# Recognizing a helical surface on a flagellin N-terminal domain-containing protein

A helix spends most of its backbone hydrogen bonds on itself, so a binder must recognize it largely through its side chains. On this target, a flagellin N-terminal domain-containing protein, the helical site mixes small nonpolar groups with amides and charges. The problem for a nanobody is to cover the former while compensating the latter for any water they lose.

Target sequence: MTIGGLTTGTALAYQGHMFNAIHALQNARQQLLAASNNKGGYRDRAIDLVNQAIAAVHEGIEVGADN

Starting nanobody: QVQLVESGGGLVQPGGSLRLSCVASGFTFSINTVHIMGWFRQAPGKEREGLSRIILGSRNFTSYSDSVKGRFTISRDNAKNTVYLQMNSLKPEDTAVYYCARFVLDVDTLSPEDYWGQGTQVTVSS

Predicted starting complex, target first:
Amino acid sequence: MTIGGLTTGTALAYQGHMFNAIHALQNARQQLLAASNNKGGYRDRAIDLVNQAIAAVHEGIEVGADN
Amino acid sequence: QVQLVESGGGLVQPGGSLRLSCVASGFTFSINTVHIMGWFRQAPGKEREGLSRIILGSRNFTSYSDSVKGRFTISRDNAKNTVYLQMNSLKPEDTAVYYCARFVLDVDTLSPEDYWGQGTQVTVSS
Repeated sequence: MTIGGLTTGTALAYQGHMFNAIHALQNARQQLLAASNNKGGYRDRAIDLVNQAIAAVHEGIEVGADN
Repeated sequence: QVQLVESGGGLVQPGGSLRLSCVASGFTFSINTVHIMGWFRQAPGKEREGLSRIILGSRNFTSYSDSVKGRFTISRDNAKNTVYLQMNSLKPEDTAVYYCARFVLDVDTLSPEDYWGQGTQVTVSS
């Protein structure tokens, strides 16, 4: 699906920000993985949510590219 | 071993409804992966078409193709490892073999490993 008749420049900016978001999420995920695994389970729950966010952004890139 | 099994297909009149089920078994979860379920269809002589997807996890994120938006609804029942496709207002153009798919996305590489069911026939005819 195209983004509502956007120009090529706008479509490239959308993809750039979405890829940057994935990289930021991947970096945050690495910090969570490096943190000690304690009994509260907060680290693991955070990793689950970050993984879902990565998937959501990835799906957004695929929709924008493949429509 | 992993398996996806679709059911619920059949013959229905235009304007009717069907609910497809996709039962997943044998899948393992990992801290490094996220699972996405999708529904697809293929009519004779046409390319396979994506219809709807759901990202599994603490929250559901769903999406739909324009061709089915408003008529089809994806949902899940985690206790049964099952994903559904509710199909309403069916048209002859919806006649196809319907497949469920599961994508296991590695969150570092972004390369999914995909798994497909055998498909279930849906025929919309008066």

Every structure and binding outcome here comes from computation rather than experiment. Numbering runs sequentially along each chain and follows no antibody scheme. Each step modifies the best design so far, and only improvements are carried forward.

## 1. Positions 57 and 59

In the binder's CDR2 loop, G to N at position 57 accompanies R to G at position 59. G57 grazes target Q52, and R59 has a backbone hydrogen bond with it. Think of the pair as a downgrade to predicted binding.

N57 hydrogen-bonds to target D48 and rests against Q52, but G59 loses the backbone bond. Relocating a glycine may change the loop's preferred shape, though neither substitution is tested alone.

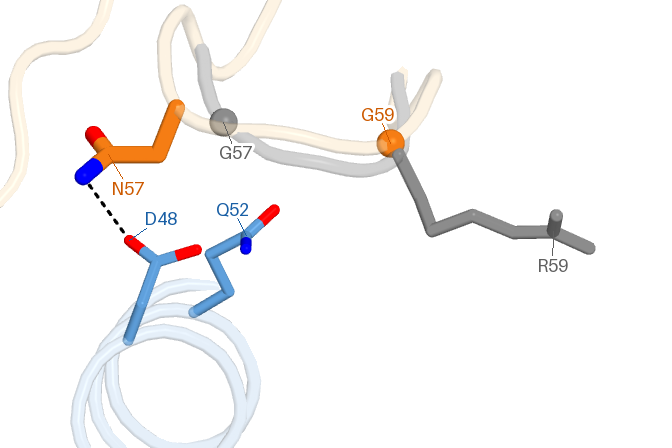
G to N at position 57 and R to G at position 59, with old side chains gray, new ones orange, and target D48 and Q52 blue. In every panel, a dashed line is a polar contact in that particular model; only those that persist from model to model count as bonds in the text.

## 2. Position 108

D to T at position 108 replaces a CDR3 residue that has a salt bridge with target R29 and a backbone hydrogen bond with target Q26. Predicted binding after the substitution is improved, and T108 is kept.

The backbone bond survives, the bridge goes, and binder R59 now meets target L49. The bridge may not have repaid the cost of stripping water from the carboxylate.

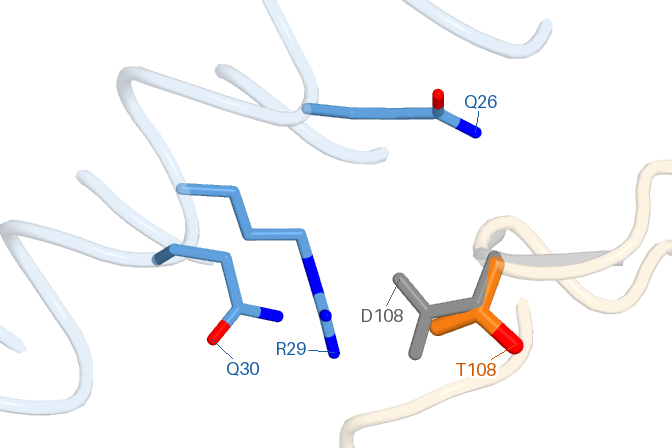
D to T at position 108, with target Q26, R29 and Q30.

## 3. Position 53

R to L at position 53 changes the CDR2 residue that forms a salt bridge with target E59. The variant's computed affinity, set against the best design so far, comes out far behind.

No reliable bound arrangement emerges. Leucine has neither arginine's reach nor its charge, which suggests that this ion pair helps anchor the binder.

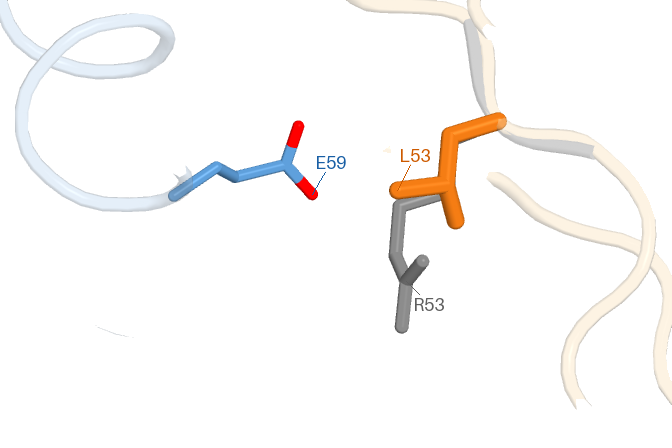
R to L at position 53, laid onto the earlier design's pose beside target E59.

## 4. Positions 53 and 58

R to T at position 53 comes with S to R at position 58. R53 pairs with target E59, while S58 has side-chain and backbone hydrogen bonds with target D48. Think of this combination as a large downgrade to modelled binding.

Again the binder cannot be placed with confidence. Given step 3, losing R53 is a plausible cause, though R58 may contribute.

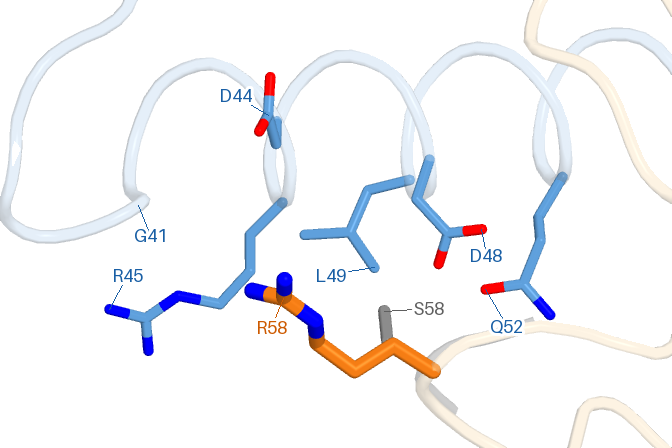
S to R at position 58, laid onto the earlier design's pose near target D44, R45 and D48.

## 5. Positions 55 and 58

I to L at position 55 joins S to G at position 58. I55 lies against target Q52, A55 and A56 and has a backbone bond with Q52, while S58 bonds to target D48. Expected binding after these substitutions is reduced.

Both new residues only skim the surface, and binder R59 leaves target L49. Leucine's different branching may fit poorly, or glycine may loosen the loop.

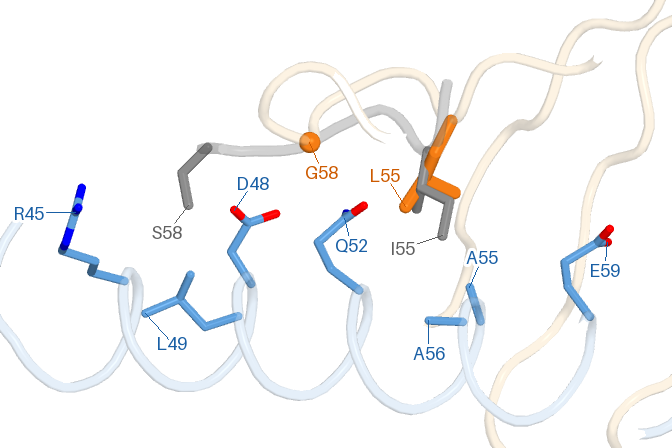
I to L at position 55 and S to G at position 58, with target D48, Q52, A55 and A56.

## 6. Positions 36 and 107

I to K at position 36, in CDR1, is paired with V to L at position 107, in CDR3. I36 brushes target A55 and E59. V107 nestles among target R29, N51 and I54, with a backbone bond to Q26. In predicted affinity, the variant falls far behind.

K36 forms salt bridges with target E59 and E62, and L107 keeps valine's partners. However, binder I55 loses its packing with target Q52, and binder S58 its backbone bond with target D48. Either longer side chain might displace CDR2.

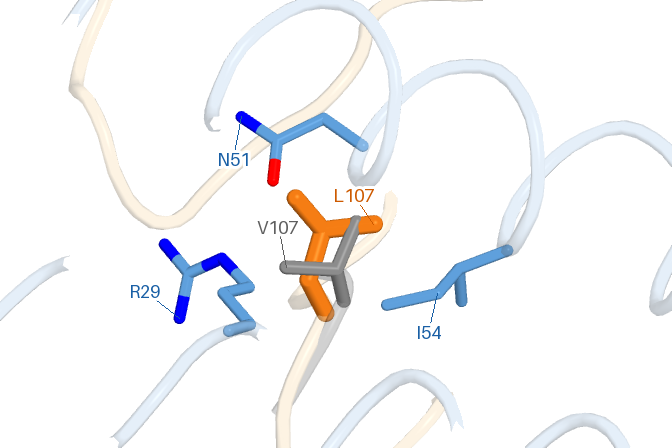
V to L at position 107, with target R29, N51 and I54.

## 7. Position 103

F to R at position 103 alters a CDR3 residue with no lasting target contact. Think of it as an upgrade to predicted binding, and R103 is carried forward.

The arginine forms salt bridges with target E59 and E62. These glutamates lie about a helical turn apart, and a long cationic side chain probably suits the acidic patch they create.

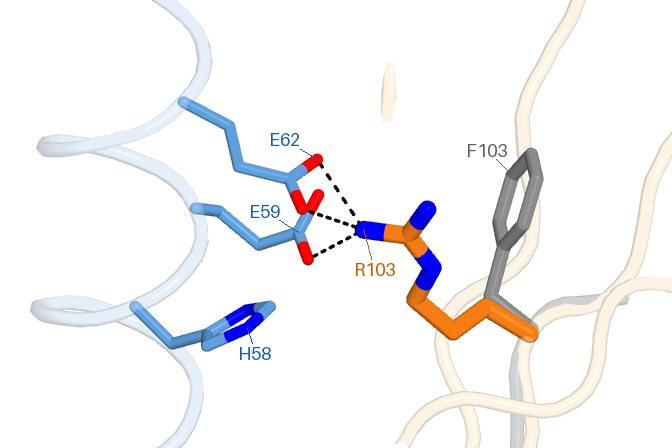
F to R at position 103, with target H58, E59 and E62.

## 8. Positions 58 and 105

S to R at position 58 is combined with L to E at position 105. S58 hydrogen-bonds with target D48 and Q52, and L105 covers target A55 and H58. Computed binding after the change is reduced.

Binder R58 keeps a backbone bond with target D48 but approaches the like charge of target R45. E105 hydrogen-bonds to target H58 while leaving A55, and binder R103 loses its bridge to target E59. Repulsion and lost nonpolar cover could both contribute.

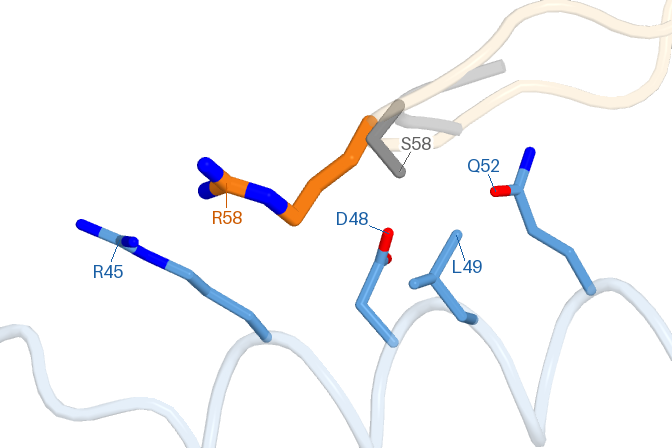
S to R at position 58, with target R45, D48, L49 and Q52.

## 9. Position 108

T to N at position 108 replaces a residue held to target Q26 by a backbone bond. The variant's predicted affinity comes out about even with the best design so far, so T108 stays.

N108 retains that bond and adds a hydrogen bond to target R29, while binder I36 settles against target A55. With step 2, this suggests that neutrality here matters more than engaging R29.

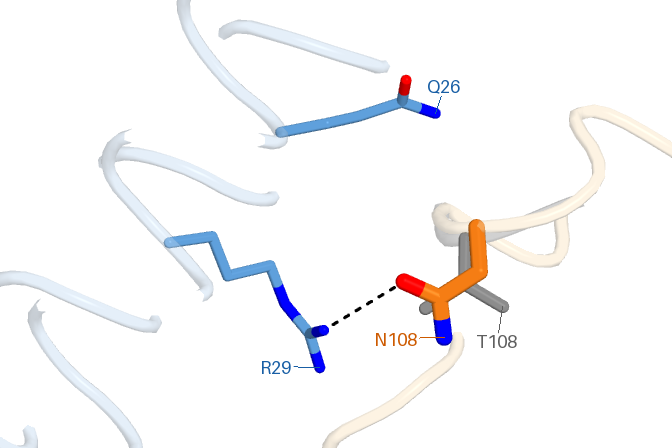
T to N at position 108, with target Q26 and R29.

## 10. Position 110

L to V at position 110 shortens a CDR3 side chain that leans on target I22. Think of this as neutral for modelled binding.

V110 touches target I22 and H58, while binder I55, L56 and R59 lose their backbone bonds with target Q52. The changes may offset each other, or those bonds may contribute little.

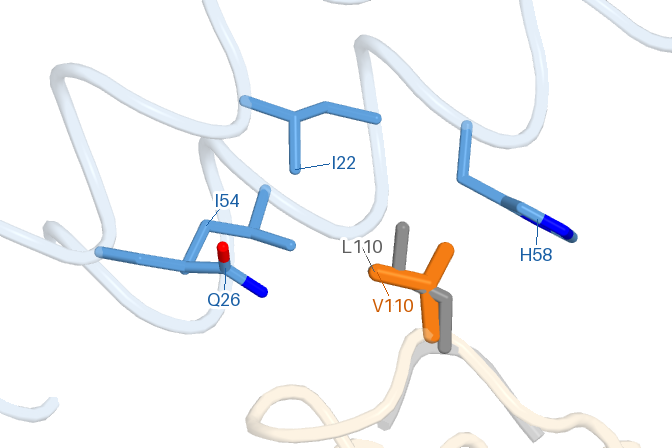
L to V at position 110, with target I22, Q26, I54 and H58.

## 11. Positions 59 and 61

R to A at position 59 accompanies F to I at position 61. Both old residues meet target Q52, R59 by a backbone bond and F61 by packing. Predicted binding afterward is improved, and both substitutions are kept.

A59 and I61 preserve those contacts, and binder I36 gains packing against target E59. Smaller side chains may let the surfaces settle together, but neither can be credited alone.

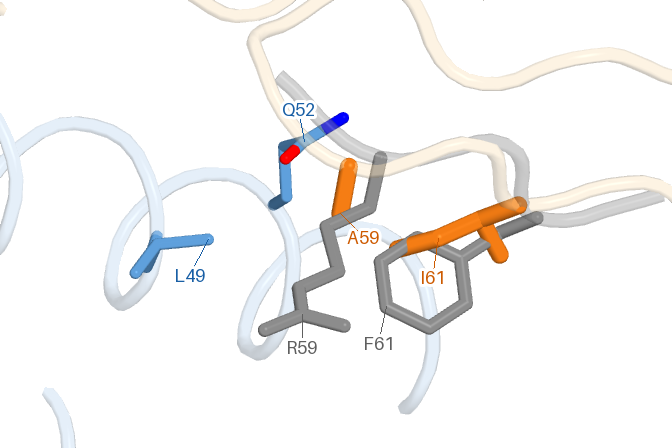
R to A at position 59 and F to I at position 61, with target L49 and Q52.

## 12. Position 32

N to D at position 32 puts a charge on a CDR1 residue that hydrogen-bonds to target R29. Computed affinity comes out roughly level with the best design so far.

D32 makes a salt bridge with that arginine, and binder I36 slips off target E59. The added attraction may be spent on dehydrating the charges.

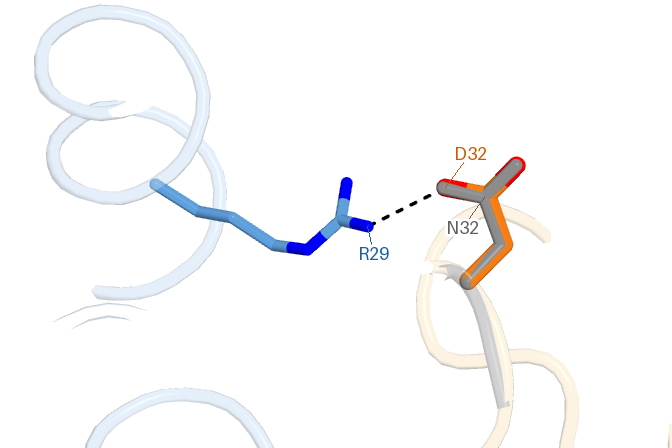
N to D at position 32, with target R29.

## 13. Position 56

L to Y at position 56 enlarges a CDR2 residue that has a backbone bond with target Q52. Think of the substitution as neutral for expected binding.

Y56 makes the same bond and adds nothing, probably because the ring finds no target surface to cover.

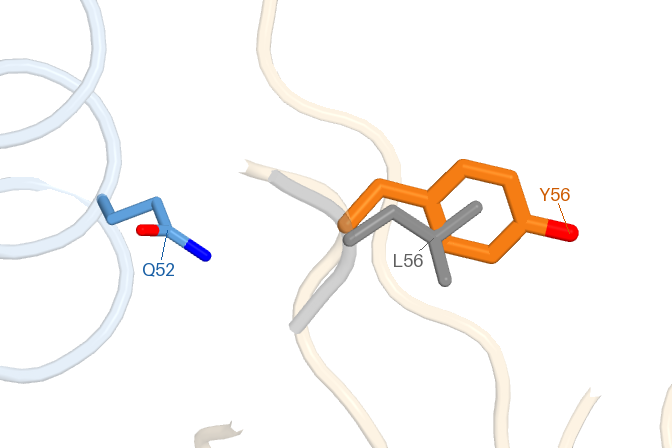
L to Y at position 56, with target Q52.

## 14. Position 105

L to Y at position 105 replaces the leucine lying over target A55 and H58. Modelled binding after this substitution is reduced.

Y105 has the same partners, so the contacts do not explain the loss. A compact aliphatic group may fit better than a broad ring with a polar tip.

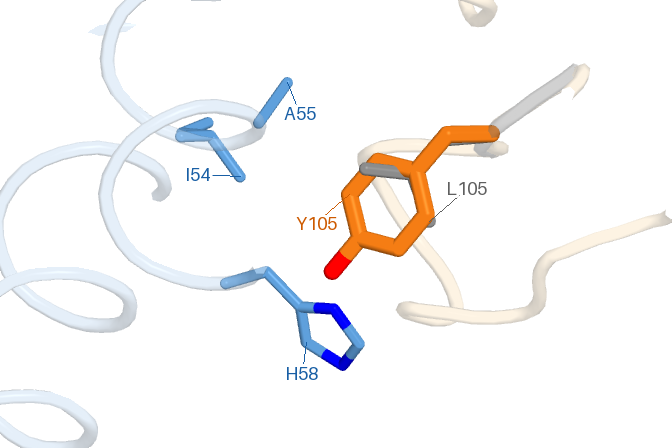
L to Y at position 105, with target I54, A55 and H58.

## 15. Position 55

I to A at position 55 trims the side chain that covers target Q52, A55 and A56. The variant's predicted affinity comes out behind the best design so far.

The new alanine only grazes target Q52. Binder L56 and S58 lose backbone bonds with that residue and binder I36 leaves target E59, although binder L110 gains target H58. A methyl group is probably too small to fill the space over the target's alanines.

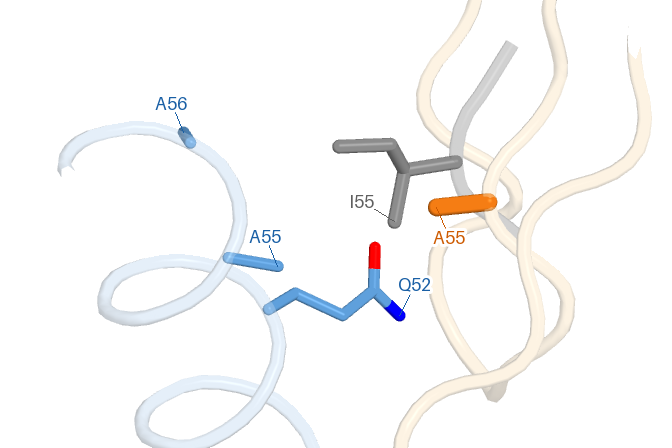
I to A at position 55, with target Q52, A55 and A56.

## 16. Position 33

T to S at position 33 removes a methyl group from a CDR1 residue in glancing contact with target N51. Think of it as neutral for computed binding.

S33 is equally peripheral, and binder I36 loses its packing with target E59. The methyl appears to matter little.

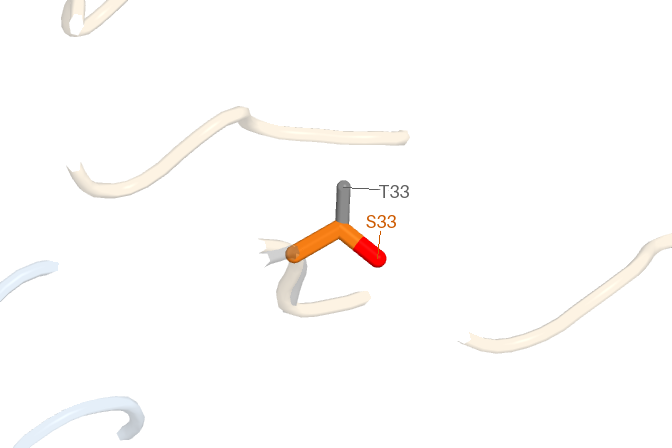
T to S at position 33, with no target residue close enough to draw.

## 17. Position 58

S to H at position 58 replaces a serine that has a side-chain bond to target D48 and backbone bonds with D48 and Q52. Predicted binding afterward is essentially unchanged.

The histidine keeps the backbone bonds and lies against target R45 and L49. This packing may compensate for the lost hydroxyl bond.

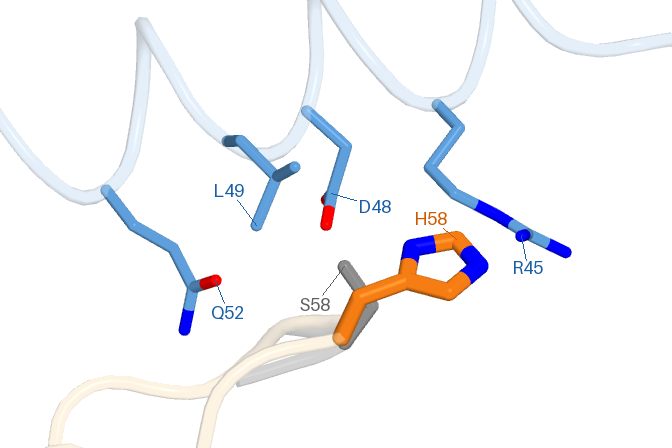
S to H at position 58, with target R45, D48, L49 and Q52.

## 18. Position 30

S to D at position 30 alters a CDR1 residue without a persistent target partner. In expected affinity, the variant comes out about even.

D30 finds no partner either, so its charge presumably stays in water.

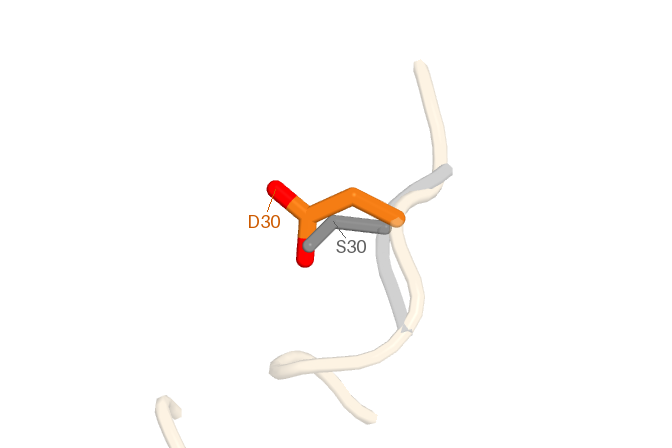
S to D at position 30, with no target residue near enough to show.

## 19. Position 56

L to I at position 56 moves the branch point of a residue joined to target Q52 by a backbone bond. Think of this as neutral for predicted binding.

I56 only brushes that glutamine, while binder S58 gains contact with target R45. As in step 13, side-chain shape seems unimportant here.

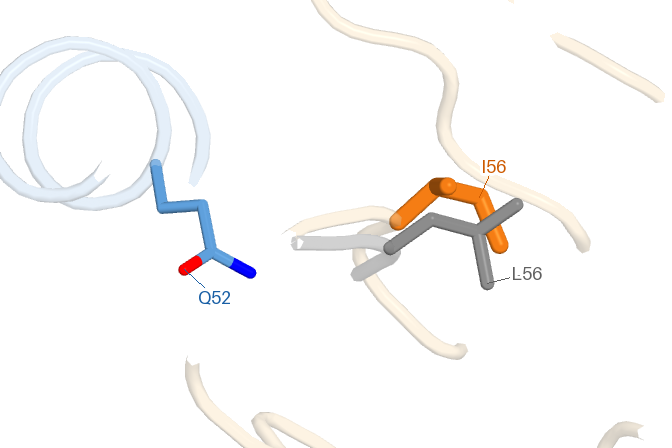
L to I at position 56, with target Q52.

## What the target asks of a binder

The best design overall comes from step 11. It carries R to A at position 59, F to I at position 61, F to R at position 103 and D to T at position 108. Its predicted binding is far better than the starting nanobody's, and its interface is modelled with confidence.

Final sequence: QVQLVESGGGLVQPGGSLRLSCVASGFTFSINTVHIMGWFRQAPGKEREGLSRIILGSANITSYSDSVKGRFTISRDNAKNTVYLQMNSLKPEDTAVYYCARRVLDVTTLSPEDYWGQGTQVTVSS

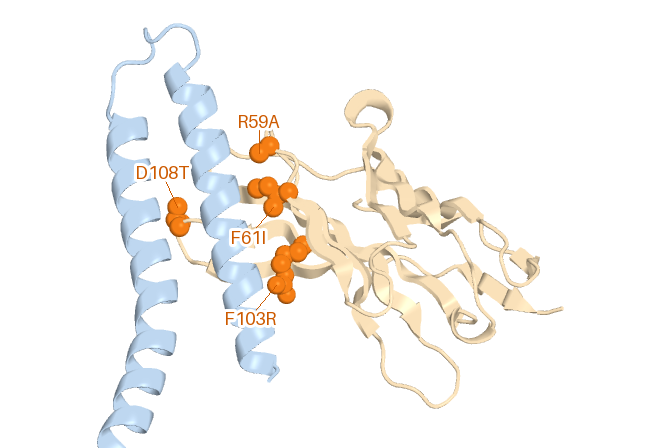
The whole final complex, with the target pale blue, the binder pale orange and side chains that differ from the start as orange spheres.

The predictions favor arginines at binder positions 53 and 103, facing the acidic patch of target E59 and E62. Beside them, they favor closely fitted aliphatic groups, with I55 over target A55 and A56, and L105 over target A55 and H58. They also prefer a neutral residue at position 108, and A59 together with I61 near target Q52.

Binder I31 covers target L33 and I47, and binder V107 sits among target R29, N51 and I54, although neither is varied alone. Binder positions 30, 32, 33, 56 and 110 tolerate the substitutions tried, and position 58 accepts serine or histidine.

The predictions disfavor removing R53, shrinking I55, placing tyrosine at position 105, and combining K36 with L107. Glycine at position 58 or 59, arginine at 58 and glutamate at 105 are suspect, but appear only in paired substitutions. A new salt bridge does not guarantee a predicted gain, and seems most useful where it leaves the surrounding packing intact.